Scientist: What is the target?

Colleague: A tyrosine-type recombinase/integrase from an unclassified Streptomyces, possibly just one domain of it.

Scientist: Here is the target sequence: MRGRAQDPDSAVRVEAAPATPDTLRGMLATLDRDTLAEKRDAALLLLGYACAARVSELAALDRDDAVETEDGLLVSVYRRKLKRHDEVAVSCGSHPATCPVRAVRALLAALDAEGRTAGMLFTTASGSRLDEPAVWGLLRSLARRAGLS

And the starting design, a 71-residue minibinder: MTFAELFRFLDSLPDPASSEVAESLIEASSDSFEPAGVEEIPTDDSYVYRFELRDIETGETVEKTVRVPRQ

Structure prediction before any mutation:
Amino acid sequence: MRGRAQDPDSAVRVEAAPATPDTLRGMLATLDRDTLAEKRDAALLLLGYACAARVSELAALDRDDAVETEDGLLVSVYRRKLKRHDEVAVSCGSHPATCPVRAVRALLAALDAEGRTAGMLFTTASGSRLDEPAVWGLLRSLARRAGLS
Amino acid sequence: MTFAELFRFLDSLPDPASSEVAESLIEASSDSFEPAGVEEIPTDDSYVYRFELRDIETGETVEKTVRVPRQ
């Protein structure tokens, strides 16, 4: 299954690992990543950047859309504006704090520990889908936290 | 707006454009918009940041302004 990068209805995106944006680093620096919520926040930020995702595309992800590979993750992103799935290859980052793969793995492990082995990747504390307004609210809150530090 | 576009746009802001400017840009953002520009307009007692966001379906430009006092 892996390695079908040239499927006509699927695009595997392979990009050089760009430098992590300073604003993204600042938001990440506010997270202790000790709780499920902060593991979720780190994964959402890093995966969203790595996949060049829109908020709606992240909110729609189920955990089965992110498949572990030897080199990282393969993430199936539904691009609503293009009406197609993109398969995005997400590489391990060299620094643990900015690695999207490690962040997603930490979130998955935390979900497993709570018995949430299927369903949505990004959830509220009660387990419902983290919707688009909630993701925008989260980004705004993290920007505020980053400015206070 | 994609996360890549958002963070690139946020990183383009000068350092005096504080978290207040970043929060205001995020508040005005949605999946329906892409960044179209930012202008810094100094006044006597403040900097005025004028963001332009383009609706990706209609091409229409929406404007958001934020005033930050001079240091």

Where does it sit?

Colleague: On a mostly helical site. Its first helix meets a nonpolar patch around target Leu24, Leu45 and Tyr49, its second lies against Trp136, Arg140 and Arg144, and the following loop reaches Arg54 to Ser56. All structures and binding effects here come from computation, not measurement.

Scientist: With the best design so far as the reference, is the binder variant Ser29Val+Ser30Gly a weaker or stronger partner when it also carries Pro42Glu?

Colleague: Much weaker, the prediction says. Val29 still rests on target Trp136, Gly30 still grazes it, and position 42 makes no steady contact. However, binder Asp31 loses its hydrogen bonds to the backbone of target Val55 and Ser56. A branched residue beside a flexible glycine may reshape that loop.

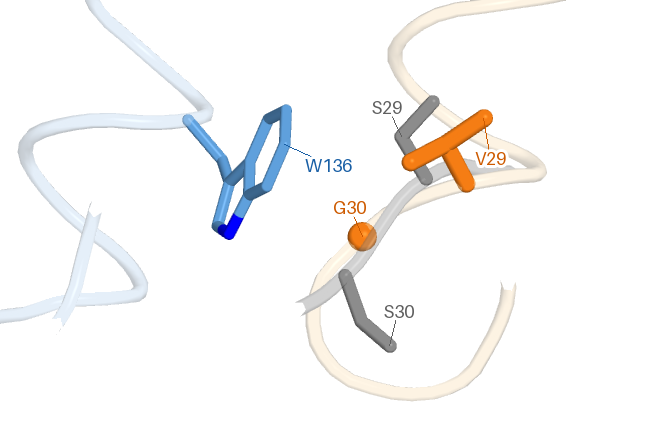
Ser29Val and Ser30Gly beside target Trp136, with old side chains gray, new ones orange and target residues blue. Dashes in these pictures mark polar contacts in a single prediction; a bond that most other predictions lack is treated as absent in the text.

Scientist: Is the effect of Glu23Asp+Ser29Thr+Asp31Leu on predicted affinity positive, negative, or null?

Colleague: Strongly negative. Asp23 keeps the salt bridges to target Arg140 and Arg144, and Thr29 stays on Trp136. Leu31 is the likeliest cause: its side chain cannot hydrogen bond, and all of Asp31's contacts with target Arg54, Val55 and Ser56 disappear.

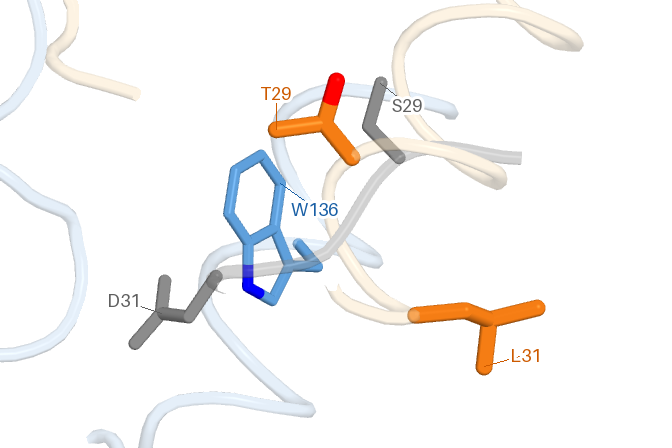
Asp31Leu and Ser29Thr with target Trp136, the old binder superposed on the new pose.

Scientist: What does Thr2Asn+Ser32Asp+Phe33Tyr do to the binder's affinity?

Colleague: Raises it, in the model, so this becomes the reference. Asn2 covers target Ala52, Ala53 and Arg54 as threonine did, and Tyr33 has no steady contact. Asp32 gains a salt bridge to target Lys81, while binder Ile56 and Glu57 let go of that lysine. The new pairing may help, but no swap is isolated.

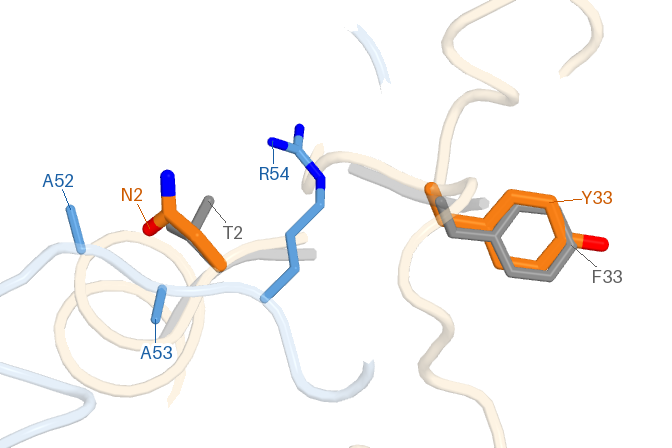
Thr2Asn and Phe33Tyr, shown with target Ala52, Ala53 and Arg54.

Scientist: Should I expect Asn2Thr+Arg8Ala+Ile26Arg to leave binding intact, or change it?

Colleague: Expect a large change for the worse. Thr2 keeps the same neighbors, and position 8 is off the interface. Ile26 fits against target Trp136, Leu139 and Arg140, whereas Arg26 loses the first two and puts positive charge near Arg140 and Arg144. Lost packing and repulsion probably combine.

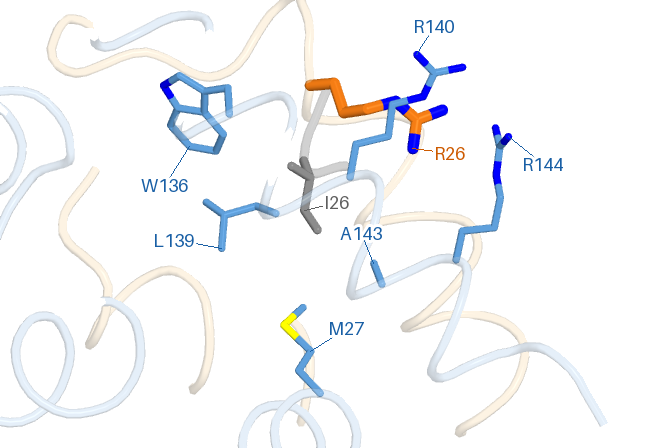
Ile26Arg among target Trp136, Leu139, Arg140 and Arg144.

Scientist: Up, down, or flat: how does Phe3Tyr+Phe7Tyr+Ser19Thr affect predicted binding?

Colleague: Down. Tyr3 shifts from target Leu44 and Leu45 toward Arg54 and Val55. Tyr7 gains a hydrogen bond to the backbone of target Leu45 but loses packing, including on Thr23 and Met27. Thr19 now leans on target Arg144. The added hydroxyls may suit this greasy patch poorly.

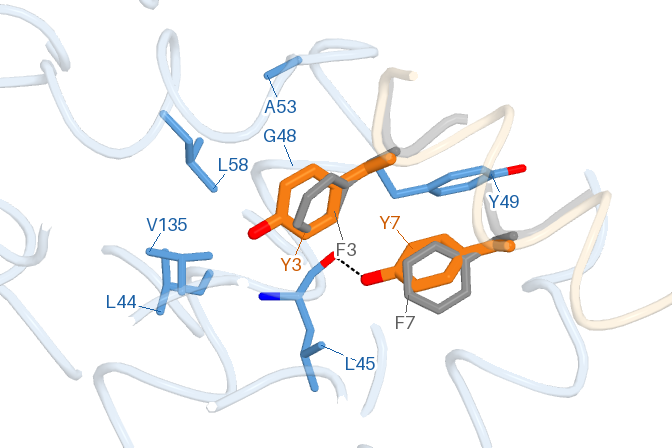
Phe3Tyr and Phe7Tyr with target Leu44, Leu45, Gly48, Tyr49 and Leu58.

Scientist: Does Asp11Trp+Ala22Val+Glu23Lys make a weaker or stronger partner?

Colleague: Far weaker, as modelled. Asp11 hydrogen bonds to the backbone of target Asp22 and Thr23, and to the Thr23 side chain. Trp11 keeps only packing on Pro21 and Asp22. Lys23 replaces a salt bridge to target Arg144 with a like charge, while Val22 still just brushes Ala143. Either polar loss could matter.

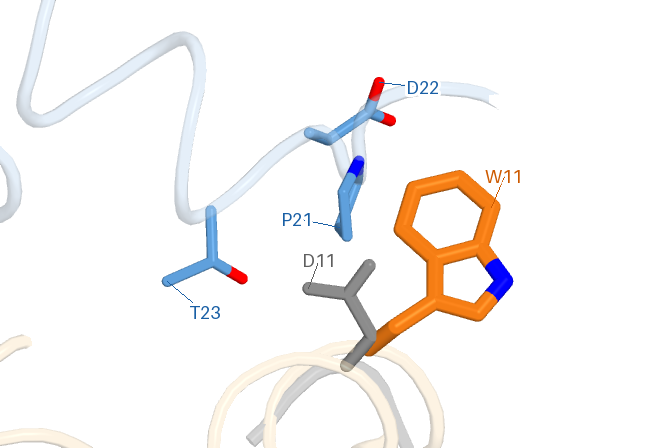
Asp11Trp beside target Pro21, Asp22 and Thr23.

Scientist: Is the effect of Met1Thr+Phe3Pro+Asp31Glu positive, negative, or null?

Colleague: The predicted effect is sharply negative. Proline lacks both Phe3's large ring and its backbone NH, and it loses target Leu44, Leu45, Gly48 and Leu58, plus the backbone hydrogen bond to Ala53. The longer Glu31 holds target Ser56 but loses Val55. Thr1 makes only glancing contact. I suspect the emptied pocket most.

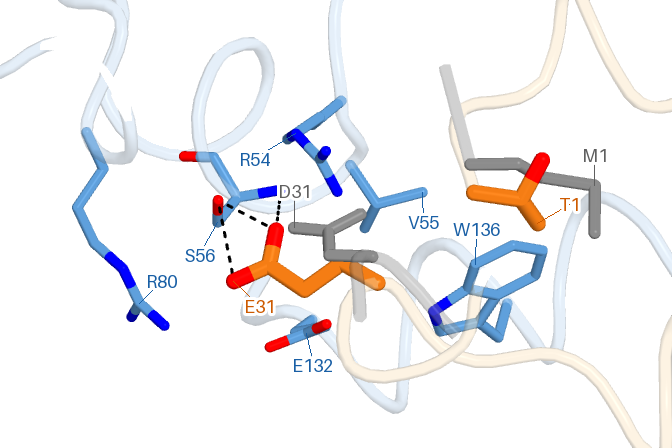
Asp31Glu and Met1Thr with target Arg54, Val55, Ser56, Glu132 and Trp136.

Scientist: What does Asn2Thr+Phe9Leu+Val48Ile do to affinity?

Colleague: Nothing meaningful; predicted affinity holds steady, and the reference stays. Thr2 still lies on target Ala52 to Arg54, and binder positions 9 and 48 have no steady target contact. This suggests the earlier gain owes more to Asp32 or Tyr33 than to Asn2.

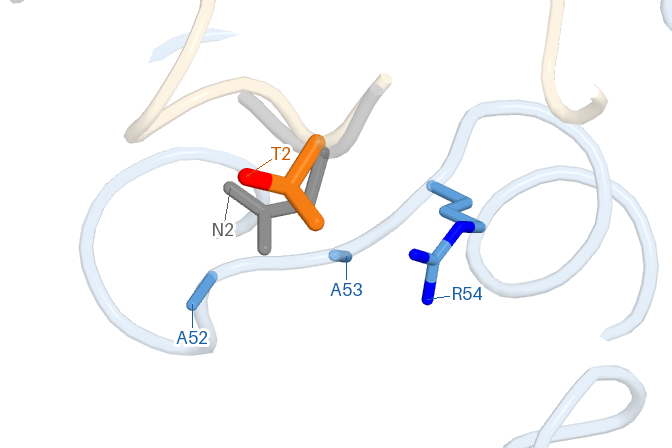
Asn2Thr against target Ala52, Ala53 and Arg54.

Scientist: Should I expect Phe3Ala+Asp11Lys+Ile26Met to leave binding intact?

Colleague: No, expect it to be far worse. The model cannot place this variant with confidence, so its contacts are unknown. Alanine removes the Phe3 ring, lysine removes the hydrogen-bonding carboxylate of Asp11, and methionine changes the shape at 26. The blame cannot be divided.

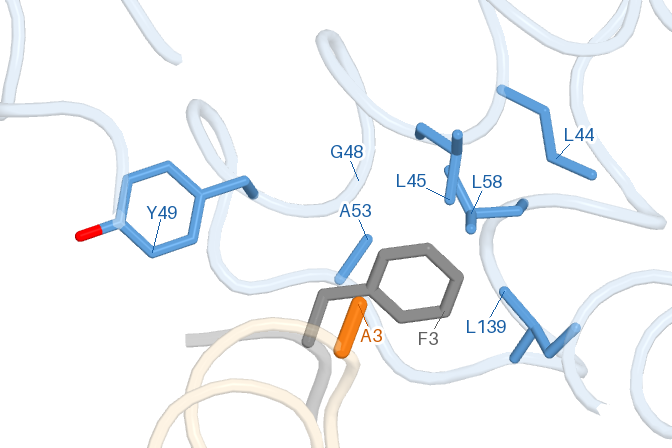
Phe3Ala with target Leu44, Leu45, Gly48, Leu58 and Leu139.

Scientist: Up, down, or flat for Phe3Tyr+Leu10Met+Glu27His?

Colleague: Steeply down, by prediction. Yet Tyr3 keeps phenylalanine's contacts this time, Met10 adds target Met27 to Thr23, and His27 stays on target Arg140. Binder Glu23 shifts its packing from Arg144 to Arg140. The contacts don't explain such a drop, though burying a hydroxyl or removing an acid near arginine could contribute.

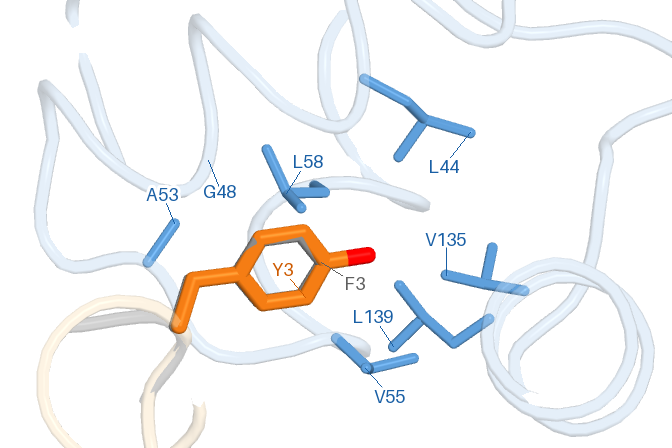
Phe3Tyr among target Leu44, Gly48, Ala53, Leu58 and Leu139.

Scientist: Is Ala4Lys+Leu6Pro+Asp11Glu a weaker or stronger partner?

Colleague: Much weaker, it appears from the model. Lys4 still meets target Tyr49 and Ala52. Pro6 presses on target Trp136, but proline may distort the first helix, and binder Asn2 and Phe3 both lose some contacts. Glu11 keeps its hydrogen bond to the backbone of target Asp22 but loses those to Thr23, perhaps because it is too long.

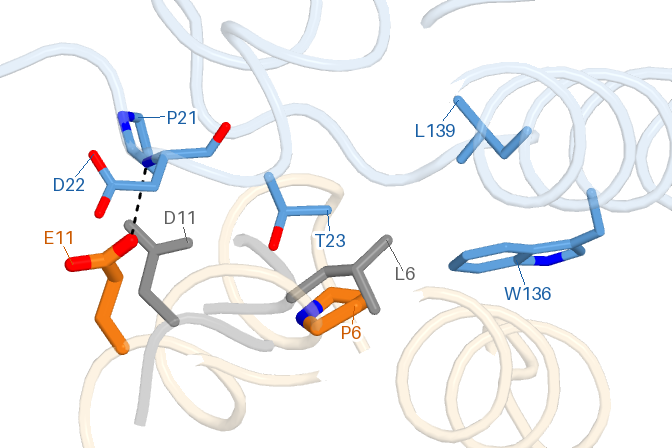
Asp11Glu and Leu6Pro with target Pro21, Asp22, Thr23, Trp136 and Leu139.

Scientist: Is the effect of Leu10Pro+Ser19Thr+Glu23Phe positive, negative, or null?

Colleague: Heavily negative in the prediction. Pro10 loses leucine's contact with target Thr23, and neighboring binder Asp11 loses its hydrogen bond to that residue's backbone, consistent with a disturbed helix. Phe23 trades the salt bridge with target Arg144 for packing on Ala143. Thr19 hardly reaches the target.

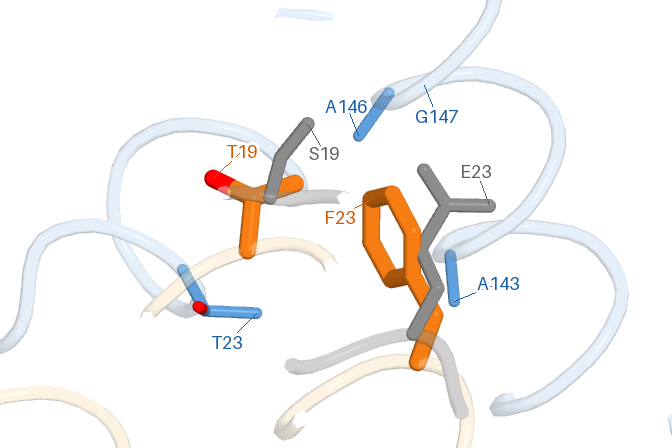
Glu23Phe and Ser19Thr with target Thr23, Ala143 and Gly147, the old binder superposed on the new pose.

Scientist: What does Ala4Val+Pro16Ser+Ser18Asn do to affinity?

Colleague: Raises the predicted affinity, making this the new reference. Val4 offers target Tyr49 and Ala52 a larger nonpolar surface. Ser16 has no steady contact, and Asn18 skims target Leu148 and Ser149. Binder Phe3 gains target Tyr49, and binder Ser19 settles onto Gly147. Snugger packing or an adjusted loop could each be responsible.

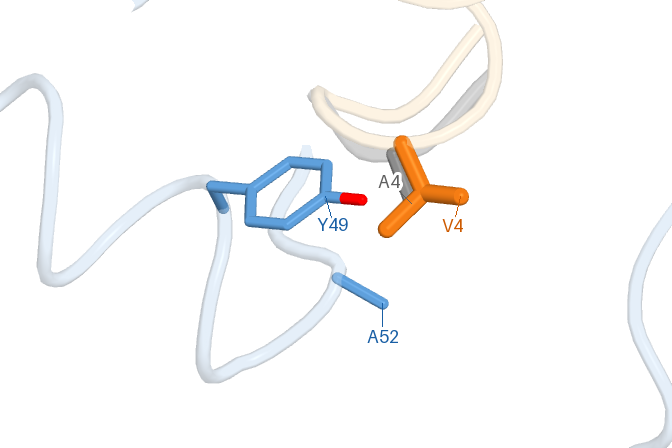
Ala4Val against target Tyr49 and Ala52.

Scientist: Should I expect Asn2Thr+Ser19Ala+Ile26Lys to leave binding intact, or change it?

Colleague: Expect it to change greatly, for the worse. No reliable arrangement emerges. In the reference, Ser19 touches target Gly147 and shares a backbone hydrogen bond with Leu148, which alanine could in principle retain. With Thr2 tolerated before, Lys26 is the main suspect: like arginine, it brings positive charge to a nonpolar spot beside target Arg140.

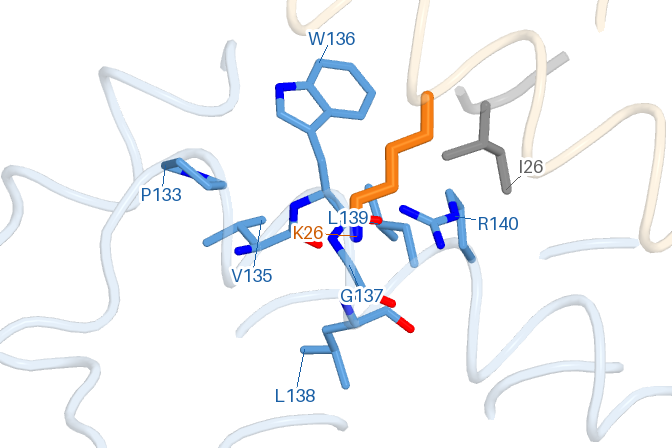
Ile26Lys with target Trp136, Leu139 and Arg140, the variant superposed on the earlier design's pose.

Scientist: Up, down, or flat for Ala22Ile+Pro42Glu+Glu63Asp?

Colleague: Flat, as computed, so the reference stands. Ile22 gives up alanine's contact with target Leu148 and only grazes Ala143, and binder Ser19 leaves target Gly147. That edge seems forgiving. Binder positions 42 and 63 stay clear of the target. Tolerance of Glu42 here points to the swaps at 29 and 30 in the first variant's decline.

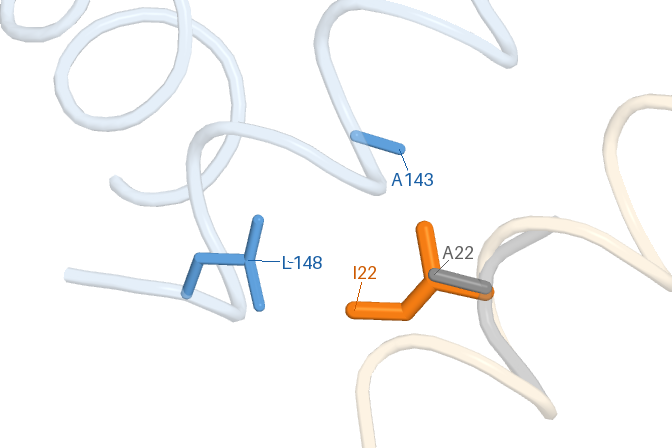
Ala22Ile near target Ala143 and Leu148.

Scientist: Is Glu23Gln+Glu27Arg+Glu34Met a weaker or stronger partner?

Colleague: Apparently neither, in the prediction, so it is not carried forward. Gln23 replaces the salt bridge to target Arg144 with a hydrogen bond and keeps the packing. Arg27 lies against target Arg140 despite their like charges, and Met34 makes no steady contact. So neither acid, at 23 or 27, seems essential.

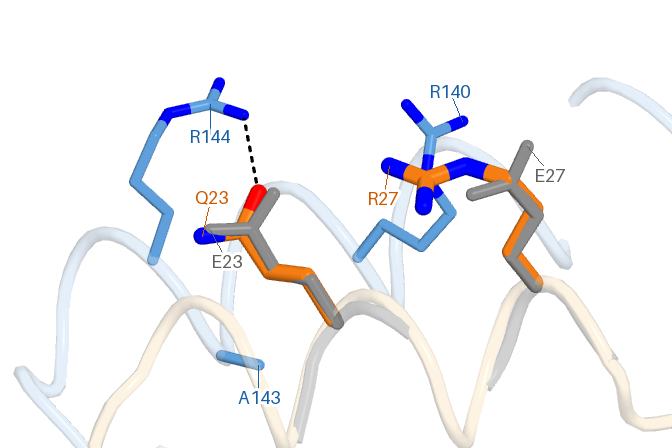
Glu23Gln and Glu27Arg with target Arg140, Ala143 and Arg144.

Scientist: Which design comes out best overall?

Colleague: The one combining Thr2Asn+Ser32Asp+Phe33Tyr with Ala4Val+Pro16Ser+Ser18Asn. It has a confidently modelled interface and is predicted to bind better than the start.

Its sequence is: MNFVELFRFLDSLPDSANSEVAESLIEASSDDYEPAGVEEIPTDDSYVYRFELRDIETGETVEKTVRVPRQ

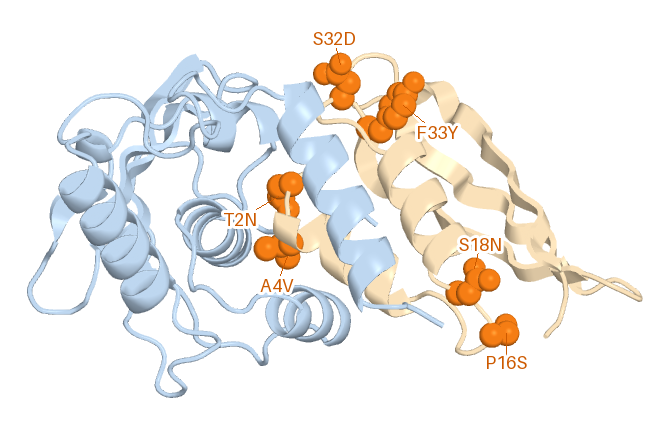
The whole final complex, with the target pale blue, the binder pale orange and side chains that differ from the start as orange spheres.

Scientist: So what does this target want from a binder?

Colleague: The predictions favor a nonpolar core, though the swaps come in groups, so single-position lessons are inferences. That means Phe3 against target Leu44, Leu45, Leu58 and Leu139, Phe7 against Pro21, Leu24 and Met27, and Ile26 against Trp136 and Leu139. A modest nonpolar residue such as Val4 suits target Tyr49 and Ala52.

Around that core, they favor short carboxylates: Asp11 hydrogen bonding to target Asp22 and Thr23, and Asp31 to Val55 and Ser56. Asp32 may help by pairing with target Lys81. Binder position 23 does well with glutamate or glutamine facing target Arg144, while 2, 22 and 42 allow some variation.

They argue against proline in the first helix, shrinking Phe3, tyrosine in place of the interface phenylalanines, positive charge at 26, changing the serines at 29 and 30 together, and replacing Asp11 or Asp31, even with glutamate.